A binder for this site on a response regulatory domain-containing protein from Rhizobiaceae faced a problem of mixed chemistry. The site centred on a helix that displayed leucines beside aspartates, so covering its hydrocarbon meant approaching carboxylates, which are costly to strip of water unless given polar partners.

The target sequence was: MQPPARLLIVEDDGLIRLDLVDMVSDLGFLAQEAATADQAVEMLETEVRIDAILTDIDMPGSINGLGLANVAHRRWPDIKVVVISGRYNPADGVLPPGAVFLTKPVSPDLIEKALMDVGLPLY

The starting minibinder, of 67 residues, was: PNPIDMLPERQQRYVMLIVQFLKENGISQAELEEALKSPERLLDFVQKVLADPELPAQIKEYVRENK

A model of the two together, with the target as the first chain:
């Protein structure tokens, strides 16, 4: 038996991040958190396994969520990526291959579908 | 009026549970009393609590158990 997939939730607003963590935990995933893309990169550099990243685009810092998605694709290509936004459309895109956009407003059903679409198991 | 009821609906449940956690554990009670004077102060205080190095892990467990 394998442990549940482990997600890295990247969101700078503490209440929004709590909501996202709660939703993915209800779906049976394990969750770790980062408040910035820079913190997320530091966590990915550890030996802790991360199976997918769920990141909001609009974050302060040296890079945003699209930047994080592209760094993750380059350095850790097996990690799945979901990007959350209310303002992005595919025509703007430098989204890495295989990544999925999730449009706000976010619900448990929409998160579940996005995670399935990137290839994660259902529980 | 209860300042929690003045928050955006999606935030109300989580803020209510965080306030309950702090009261039940006697954490930061003086700061909480000040925060409860307005929705803006309450949100600022809650964000500070969620930025604490230790409290968020306990709060997440509490939320999962009491939602």
């Amino acid at each position: 038996m394998q442990p549940p997939a482990r997600l890295l939730i990247v969101e700078d607003d503490g209440l929004i991040r709590l909501d996202l963590v709660d939703m993915v935990s209800d779906l049976g995933f394990l969750a770790q958190e980062a408040a910035t893309a820079d913190q997320a990169v530091e966590m990915l550099e550890t030996e802790v396994r991360i199976d997918a990243i769920l990141t909001d685009i609009d974050m302060p810092g040296s890079i945003n969520g699209l930047g994080l998605a592209n760094v993750a694709h380059r350095r850790w290509p097996d990690i799945k990526v979901v990007v959350i936004s209310g303002r992005y459309n595919p025509a703007d895109g430098v989204l890495p291959p295989g990544a999925v956009f999730l449009t706000k407003p976010v619900s448990p059903d929409l998160i579940e579908k996005a995670l399935m679409d990137v290839g994660l198991p259902l529980y | 009026p209860n300042p929690i009821d003045m928050l955006p609906e999606r935030q109300q449940r989580y803020v209510m549970l965080i306030v309950q956690f702090l009261k039940e554990n006697g954490i930061s009670q003086a700061e909480l009393e000040e925060a409860l004077k307005s929705p803006e102060r309450l949100l600022d205080f809650v964000q500070k609590v969620l930025a604490d190095p230790e409290l968020p892990a306990q709060i997440k467990e509490y939320v999962r158990e009491n939602k």

All structures and binding outcomes described here were computed, not measured. Each trial made one substitution in the binder and was compared with the best design so far.

## Trial 1: L50Y

For L50Y, the prediction was far worse binding than that of the starting design. In the binder's third helix, L50 had rested against target G14 and L15, whereas the tyrosine variant could not be placed reliably. Glycine lets a partner approach its backbone closely, and the ring may have been too large for that space.

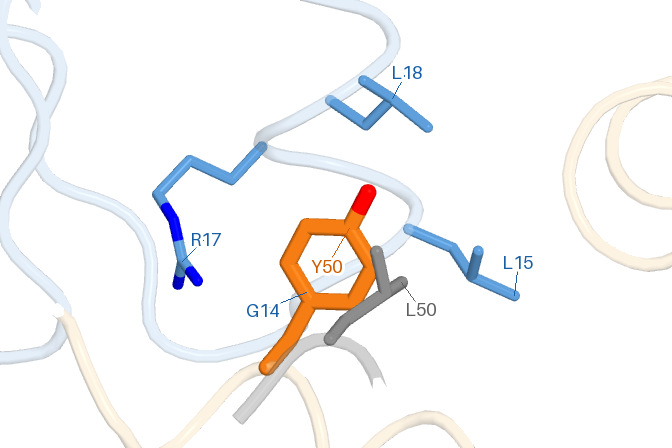
L50Y beside target G14, L15, R17 and L18, with the old side chain gray, the new one orange and target residues blue. Each close-up shows one of several predicted models, with close polar atoms joined by dashes; a bond that most other predictions lack is treated as absent in the text.

## Trial 2: L50A

Once L50A was made, the binder was expected to grip the target far more loosely than the starting design did. Again no dependable binding geometry emerged. Alanine was presumably too short to cover target G14 and L15, suggesting that the position needed a close match in size.

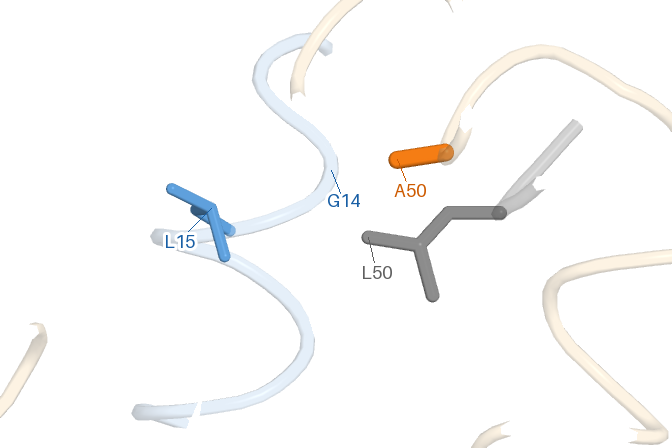
L50A beside target G14 and L15.

## Trial 3: V63N

For the V63N variant, predicted binding deteriorated sharply. V63, in the binder's fourth helix, had only grazed target D22. Asparagine formed a hydrogen bond to it, but neighbouring binder R64 lost its salt bridges to target D22 and D26 and its packing against S25. The new bond apparently cost more than it supplied.

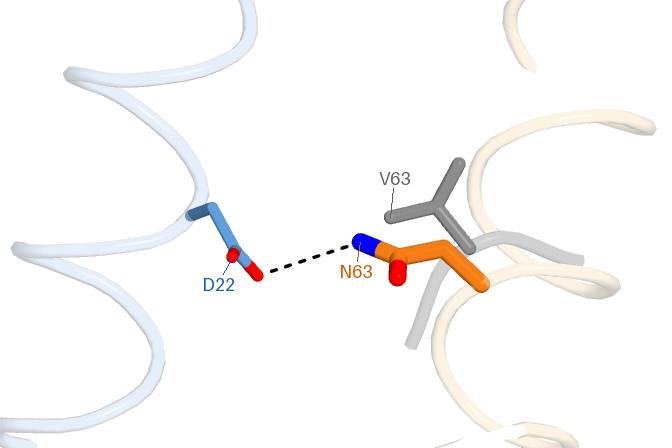
V63N beside target D22.

## Trial 4: K60N

K60N was predicted to bind more tightly than the starting design. The lysine, in the fourth helix, had lain against target L18 and E33, forming a salt bridge with the latter. Asparagine instead hydrogen-bonded to E33 and touched target V21, while the backbone of binder L50 gained a hydrogen bond to target R17. The benefit may have come from this adjusted fit more than from asparagine itself. K60N was carried forward.

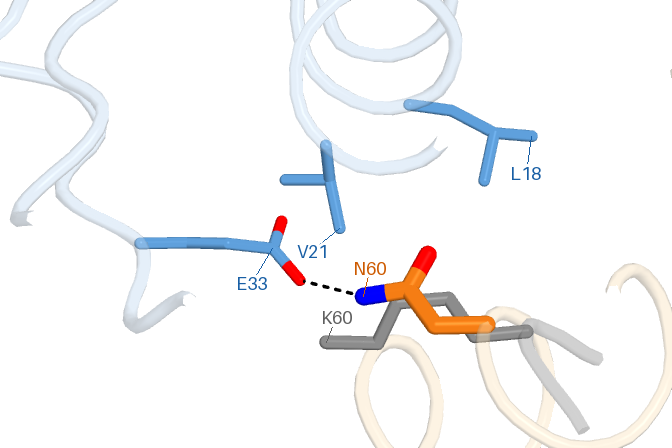
K60N among target L18, V21 and E33.

## Trial 5: L50E

The computed verdict on L50E was far worse binding than that of the K60N design. The leucine's packing on target G14 and L15 and its backbone bond to R17 gave way to an uncertain placement of the binder. Burying a carboxylate against this nonpolar patch would probably carry a heavy desolvation cost.

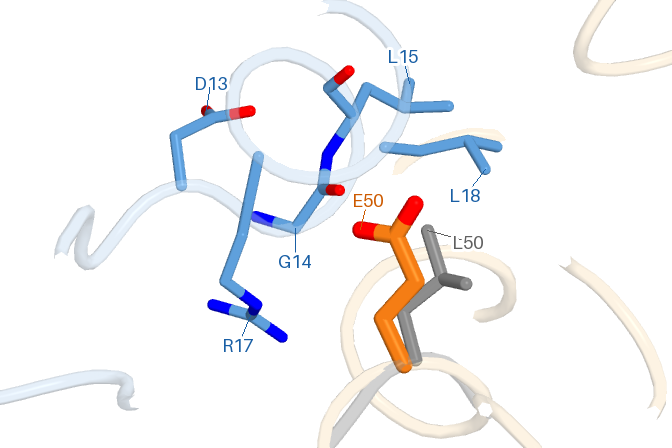
L50E, laid onto the earlier design's pose, with target D13, G14, L15, R17 and L18.

## Trial 6: K67R

With K67R in place, the modelled grip was looser than that of the best design so far. At the binder's C-terminus, both lysine and arginine lay against target D22 and formed salt bridges with D22 and D26. The contacts therefore did not explain the loss.

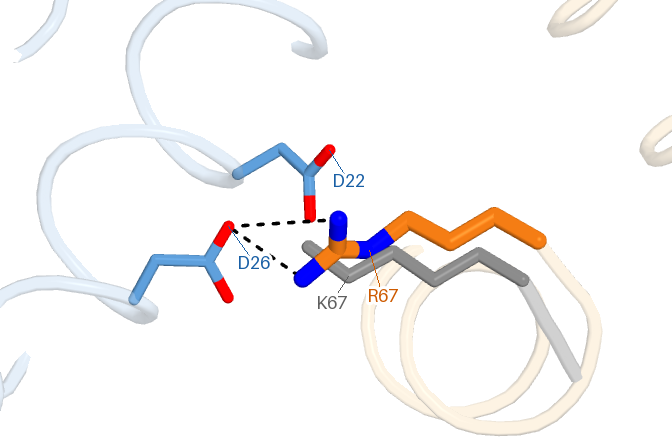
K67R beside target D22 and D26.

## Trial 7: I18Y

Predicted binding deteriorated greatly for the I18Y variant. Binder I18, in the first helix, had packed against target L18, and with tyrosine there the complex had no trustworthy arrangement. A long, rigid ring with a polar tip probably could not fit where the compact isoleucine had sat.

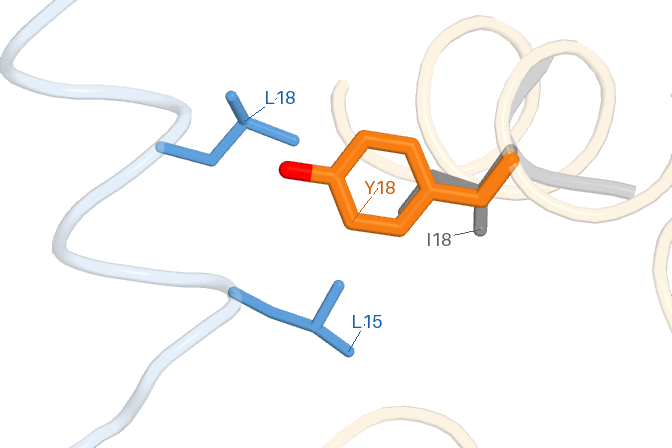
I18Y beside target L15 and L18.

## Trial 8: Q11Y

Q11Y was essentially indistinguishable from the best design so far in predicted binding. Glutamine and tyrosine both leaned on target L15 from the first helix, so this position seemed to have room for a ring without profiting from it. Glutamine was retained.

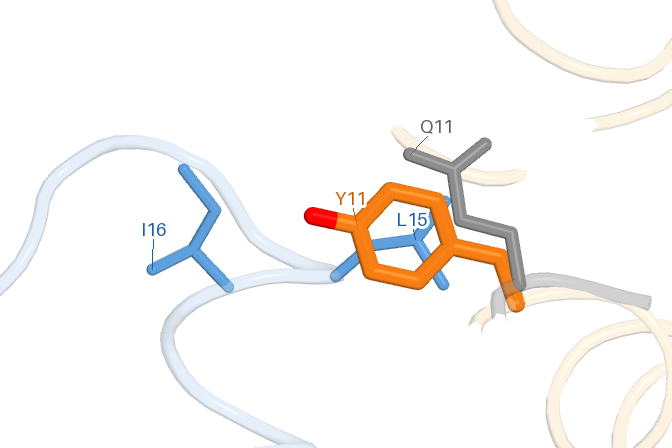
Q11Y beside target L15 and I16.

## Trial 9: Y14K

For Y14K, the prediction was worse binding. From the first helix, tyrosine had covered target L18, D19 and D22 and hydrogen-bonded to both aspartates. Lysine kept the packing on L18 and D19 and formed a salt bridge with D19, but no longer reached D22. Elsewhere, binder N60 gained contact with target L18, and binder R64 bonded to the backbone of target D22. A flexible, charged chain may have been a poor cover for target L18, despite these additions.

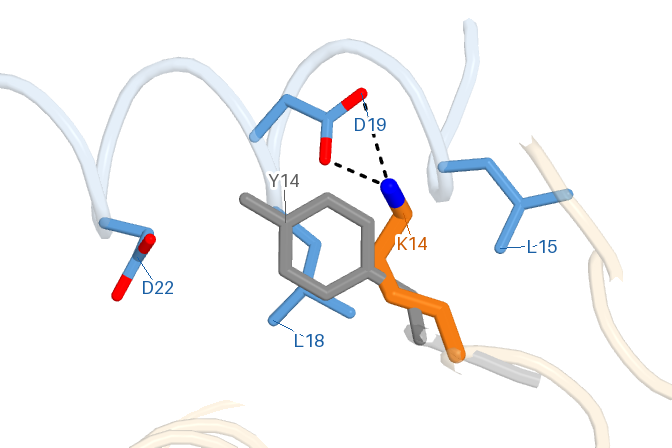
Y14K among target L15, L18, D19 and D22.

## Trial 10: Y14L

Once Y14L was made, the binder was expected to hold the target more tightly than the best design so far did. Leucine gave up both of the tyrosine's hydrogen bonds and its contact with target D22, but still packed against L18 and D19. Binder R10 gained a salt bridge to target D22 and contact with M23, and binder L7 reached target L15 as binder V46 left it. A smaller nonpolar residue plausibly preserved the packing while freeing D22 for the arginine. Y14L was carried forward alongside K60N.

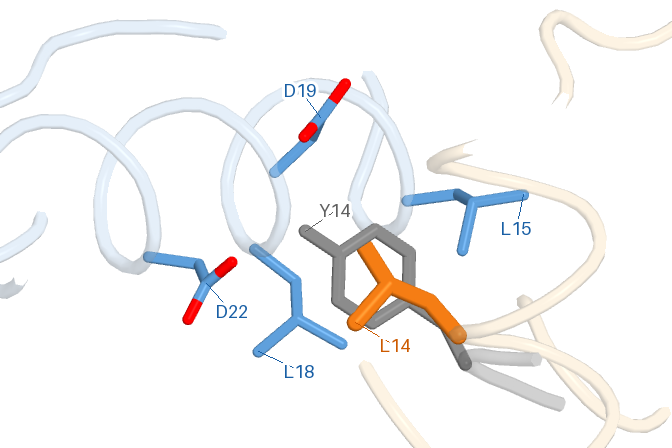
Y14L among target L15, L18, D19 and D22.

## Trial 11: P56R

For the P56R variant, computed binding fell far below that of the doubly substituted design. Proline, in the fourth helix, had made no lasting target contact. Arginine packed against target G14 and L18, bonded to the G14 backbone and paired with E33, but also approached the positive charge of target R17. Binder L7 lost target L15, and binder Q11 lost its packing and hydrogen bond with target D19. Repulsion, these losses or the removal of proline's backbone constraint may have outweighed the new contacts.

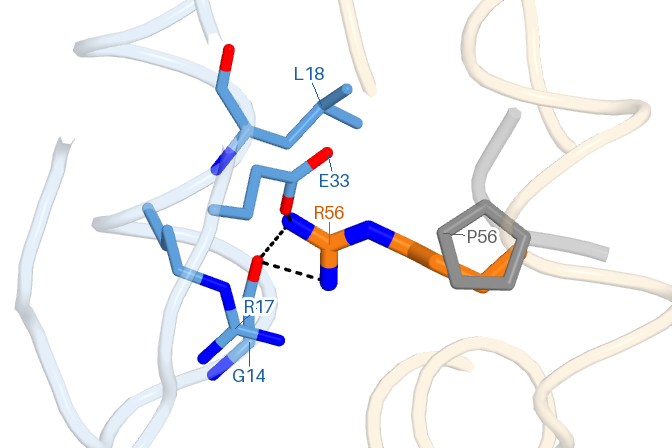
P56R among target G14, R17, L18 and E33.

## Trial 12: N60K

The reversion N60K was predicted to bind about as well as the best design so far. A salt bridge replaced the hydrogen bond to target E33, and lysine touched target L18, which binder I18 and I59 ceased to contact. Binder L14 replaced binder L7 against target L15. The earlier advantage of asparagine thus seemed to depend on the surrounding sequence, although N60 was kept.

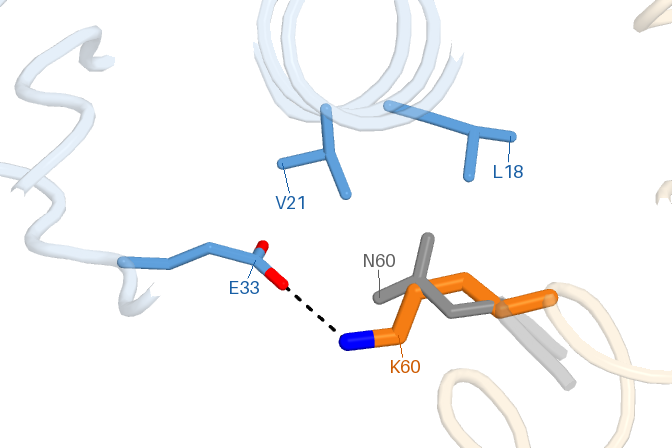
N60K among target L18, V21 and E33.

## Trial 13: V15I

The computed verdict on V15I was no appreciable difference in binding. Either side chain met target L15 from the first helix, although binder L7 lost its contact with that leucine in the variant. The extra carbon appeared to be tolerated without net benefit, and valine stayed.

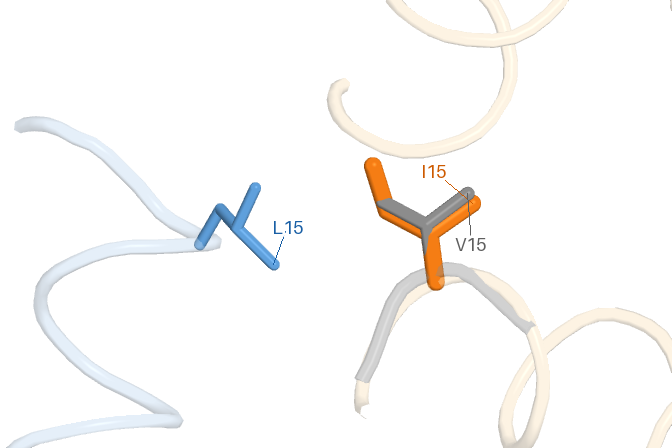
V15I beside target L15.

## Trial 14: K23R

With K23R in place, the modelled grip was far looser. Neither residue at this first-helix position touched the target consistently. Nevertheless, binder L7 lost target L15, binder R10 its salt bridge to target D22, and binder Q11 its hydrogen bond to target D19, while binder V46 regained L15. How so conservative a change acted from a distance was unclear.

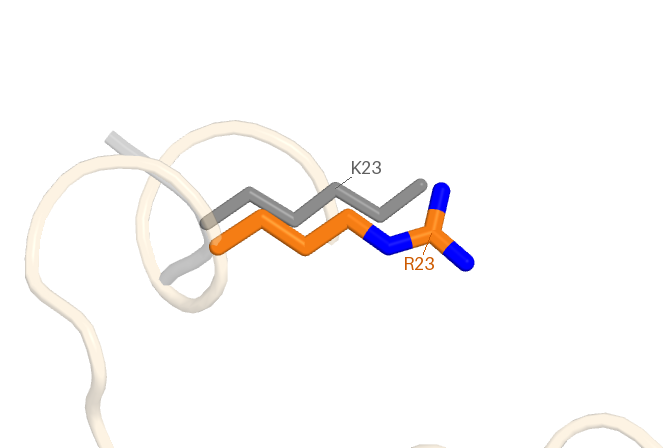
K23R, with no target residue near enough to be drawn.

## Trial 15: D52E

Predicted binding deteriorated severely for the D52E variant. This loop position made no persistent target contact with either acid. Binder L14 gained target L15 and binder N60 gained target L18, but the same three contacts of binder L7, R10 and Q11 disappeared as with K23R. Altered loop geometry might have shifted the helices, though the contacts did not establish a cause.

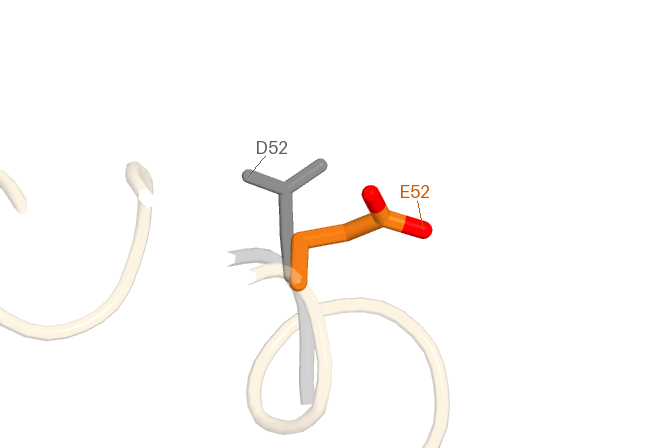
D52E, with no target residue near enough to be drawn.

## Trial 16: L14F

L14F was predicted to bind more loosely than the best design so far. Phenylalanine kept the contacts with target L18 and D19 and extended to D22, as tyrosine had. Binder R10 lost target D22 and M23, and binder V46 replaced binder L7 against target L15. This supported the inference that a ring here kept the arginine from a useful salt bridge.

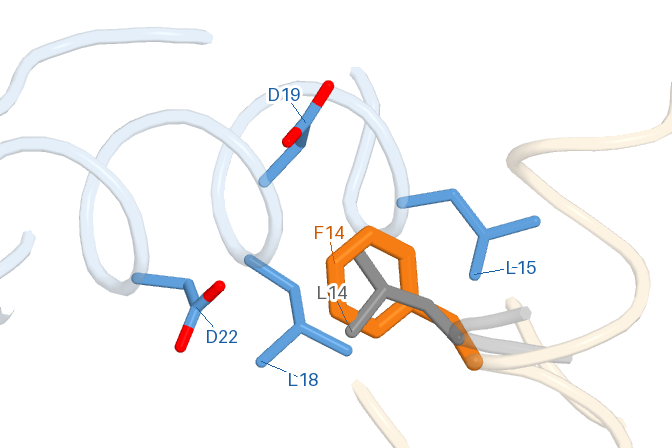
L14F among target L15, L18, D19 and D22.

## Trial 17: Q11R

For Q11R, the prediction was far worse binding. By this stage glutamine packed against target L15 and D19 and hydrogen-bonded to D19. Arginine retained only L15, while binder L7 lost that leucine and binder I59 lost target L18. Since tyrosine had been tolerated in an earlier design, bulk alone seemed a less likely cause than the lost bond or a charge that found no partner.

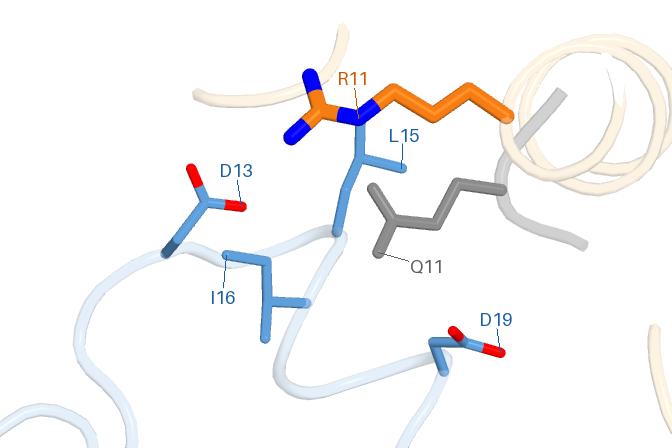
Q11R among target D13, L15, I16 and D19.

## Trial 18: N60M

Once N60M was made, the binder was expected to hold the target far more weakly. Methionine lay against target L18 and V21 but gave up the hydrogen bond to E33. Binder L7 again left target L15, and binder R10 and Q11 lost their polar links to target D22 and D19, respectively. Added hydrophobic contact apparently could not replace a polar group here.

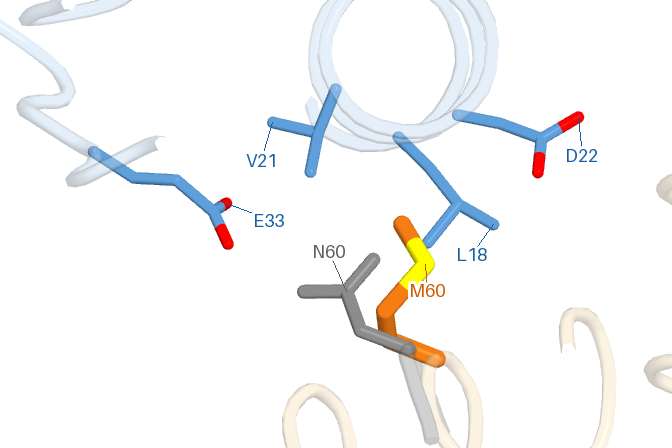
N60M among target L18, V21, D22 and E33.

## Trial 19: N60E

For the N60E variant, predicted binding remained about the same, and asparagine was kept. Glutamate packed against target L18 and V21 and sat near the like charge of E33, without the former hydrogen bond. Binder L14 gained target L15, and binder I59 lost target L18. With asparagine, lysine and glutamate all comparable, polarity seemed to matter more than any particular bond to E33.

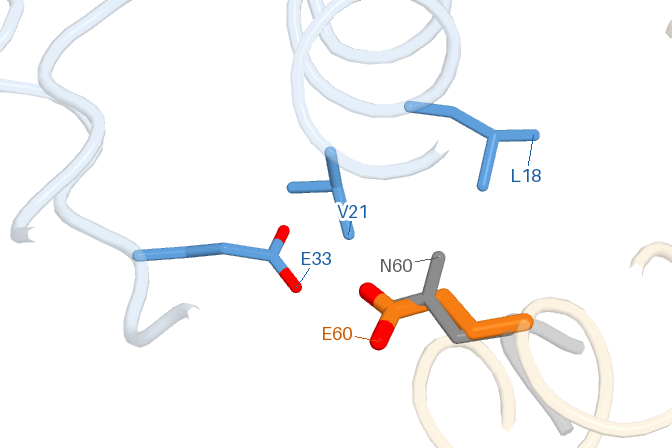
N60E among target L18, V21 and E33.

## The final design and the target's preferences

The best design overall was that of trial 10, which carried Y14L and K60N. It was predicted to bind far better than the starting design, and its interface was modelled with confidence.

Its sequence was: PNPIDMLPERQQRLVMLIVQFLKENGISQAELEEALKSPERLLDFVQKVLADPELPAQINEYVRENK

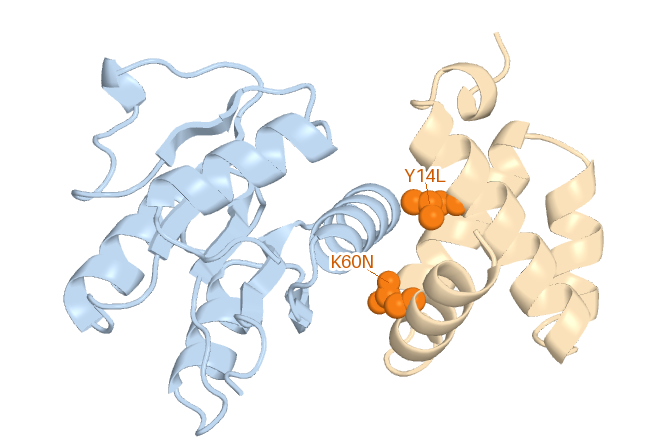
The final complex, with the target pale blue, the binder pale orange and the side chains changed by Y14L and K60N as orange spheres.

The predictions favored a centre of medium-sized aliphatic side chains over target G14, L15 and L18, supplied by binder L7, L14, V15, I18, L50 and I59. Leucine was preferred to every alternative tried at binder positions 14 and 50, and either valine or isoleucine served at 15. Around this centre lay a polar rim, joining binder R10 to target D19 and D22, binder Q11 to target D19, binder Q47 to target D13 and the G14 backbone, and binder K67 to target D22 and D26. Binder position 60 favored a polar residue, whatever its charge.

The predictions argued against aromatic rings at binder positions 14, 18 and 50, charge at 14 or 50, alanine at 50, methionine at 60, asparagine at 63, and arginine at 11, 56 or 67, despite the acidity of the site. Even conservative changes outside the interface, at binder K23 and D52, were strongly disfavored. Overall, they favored keeping the aliphatic centre and its polar rim intact over adding contacts at any one residue.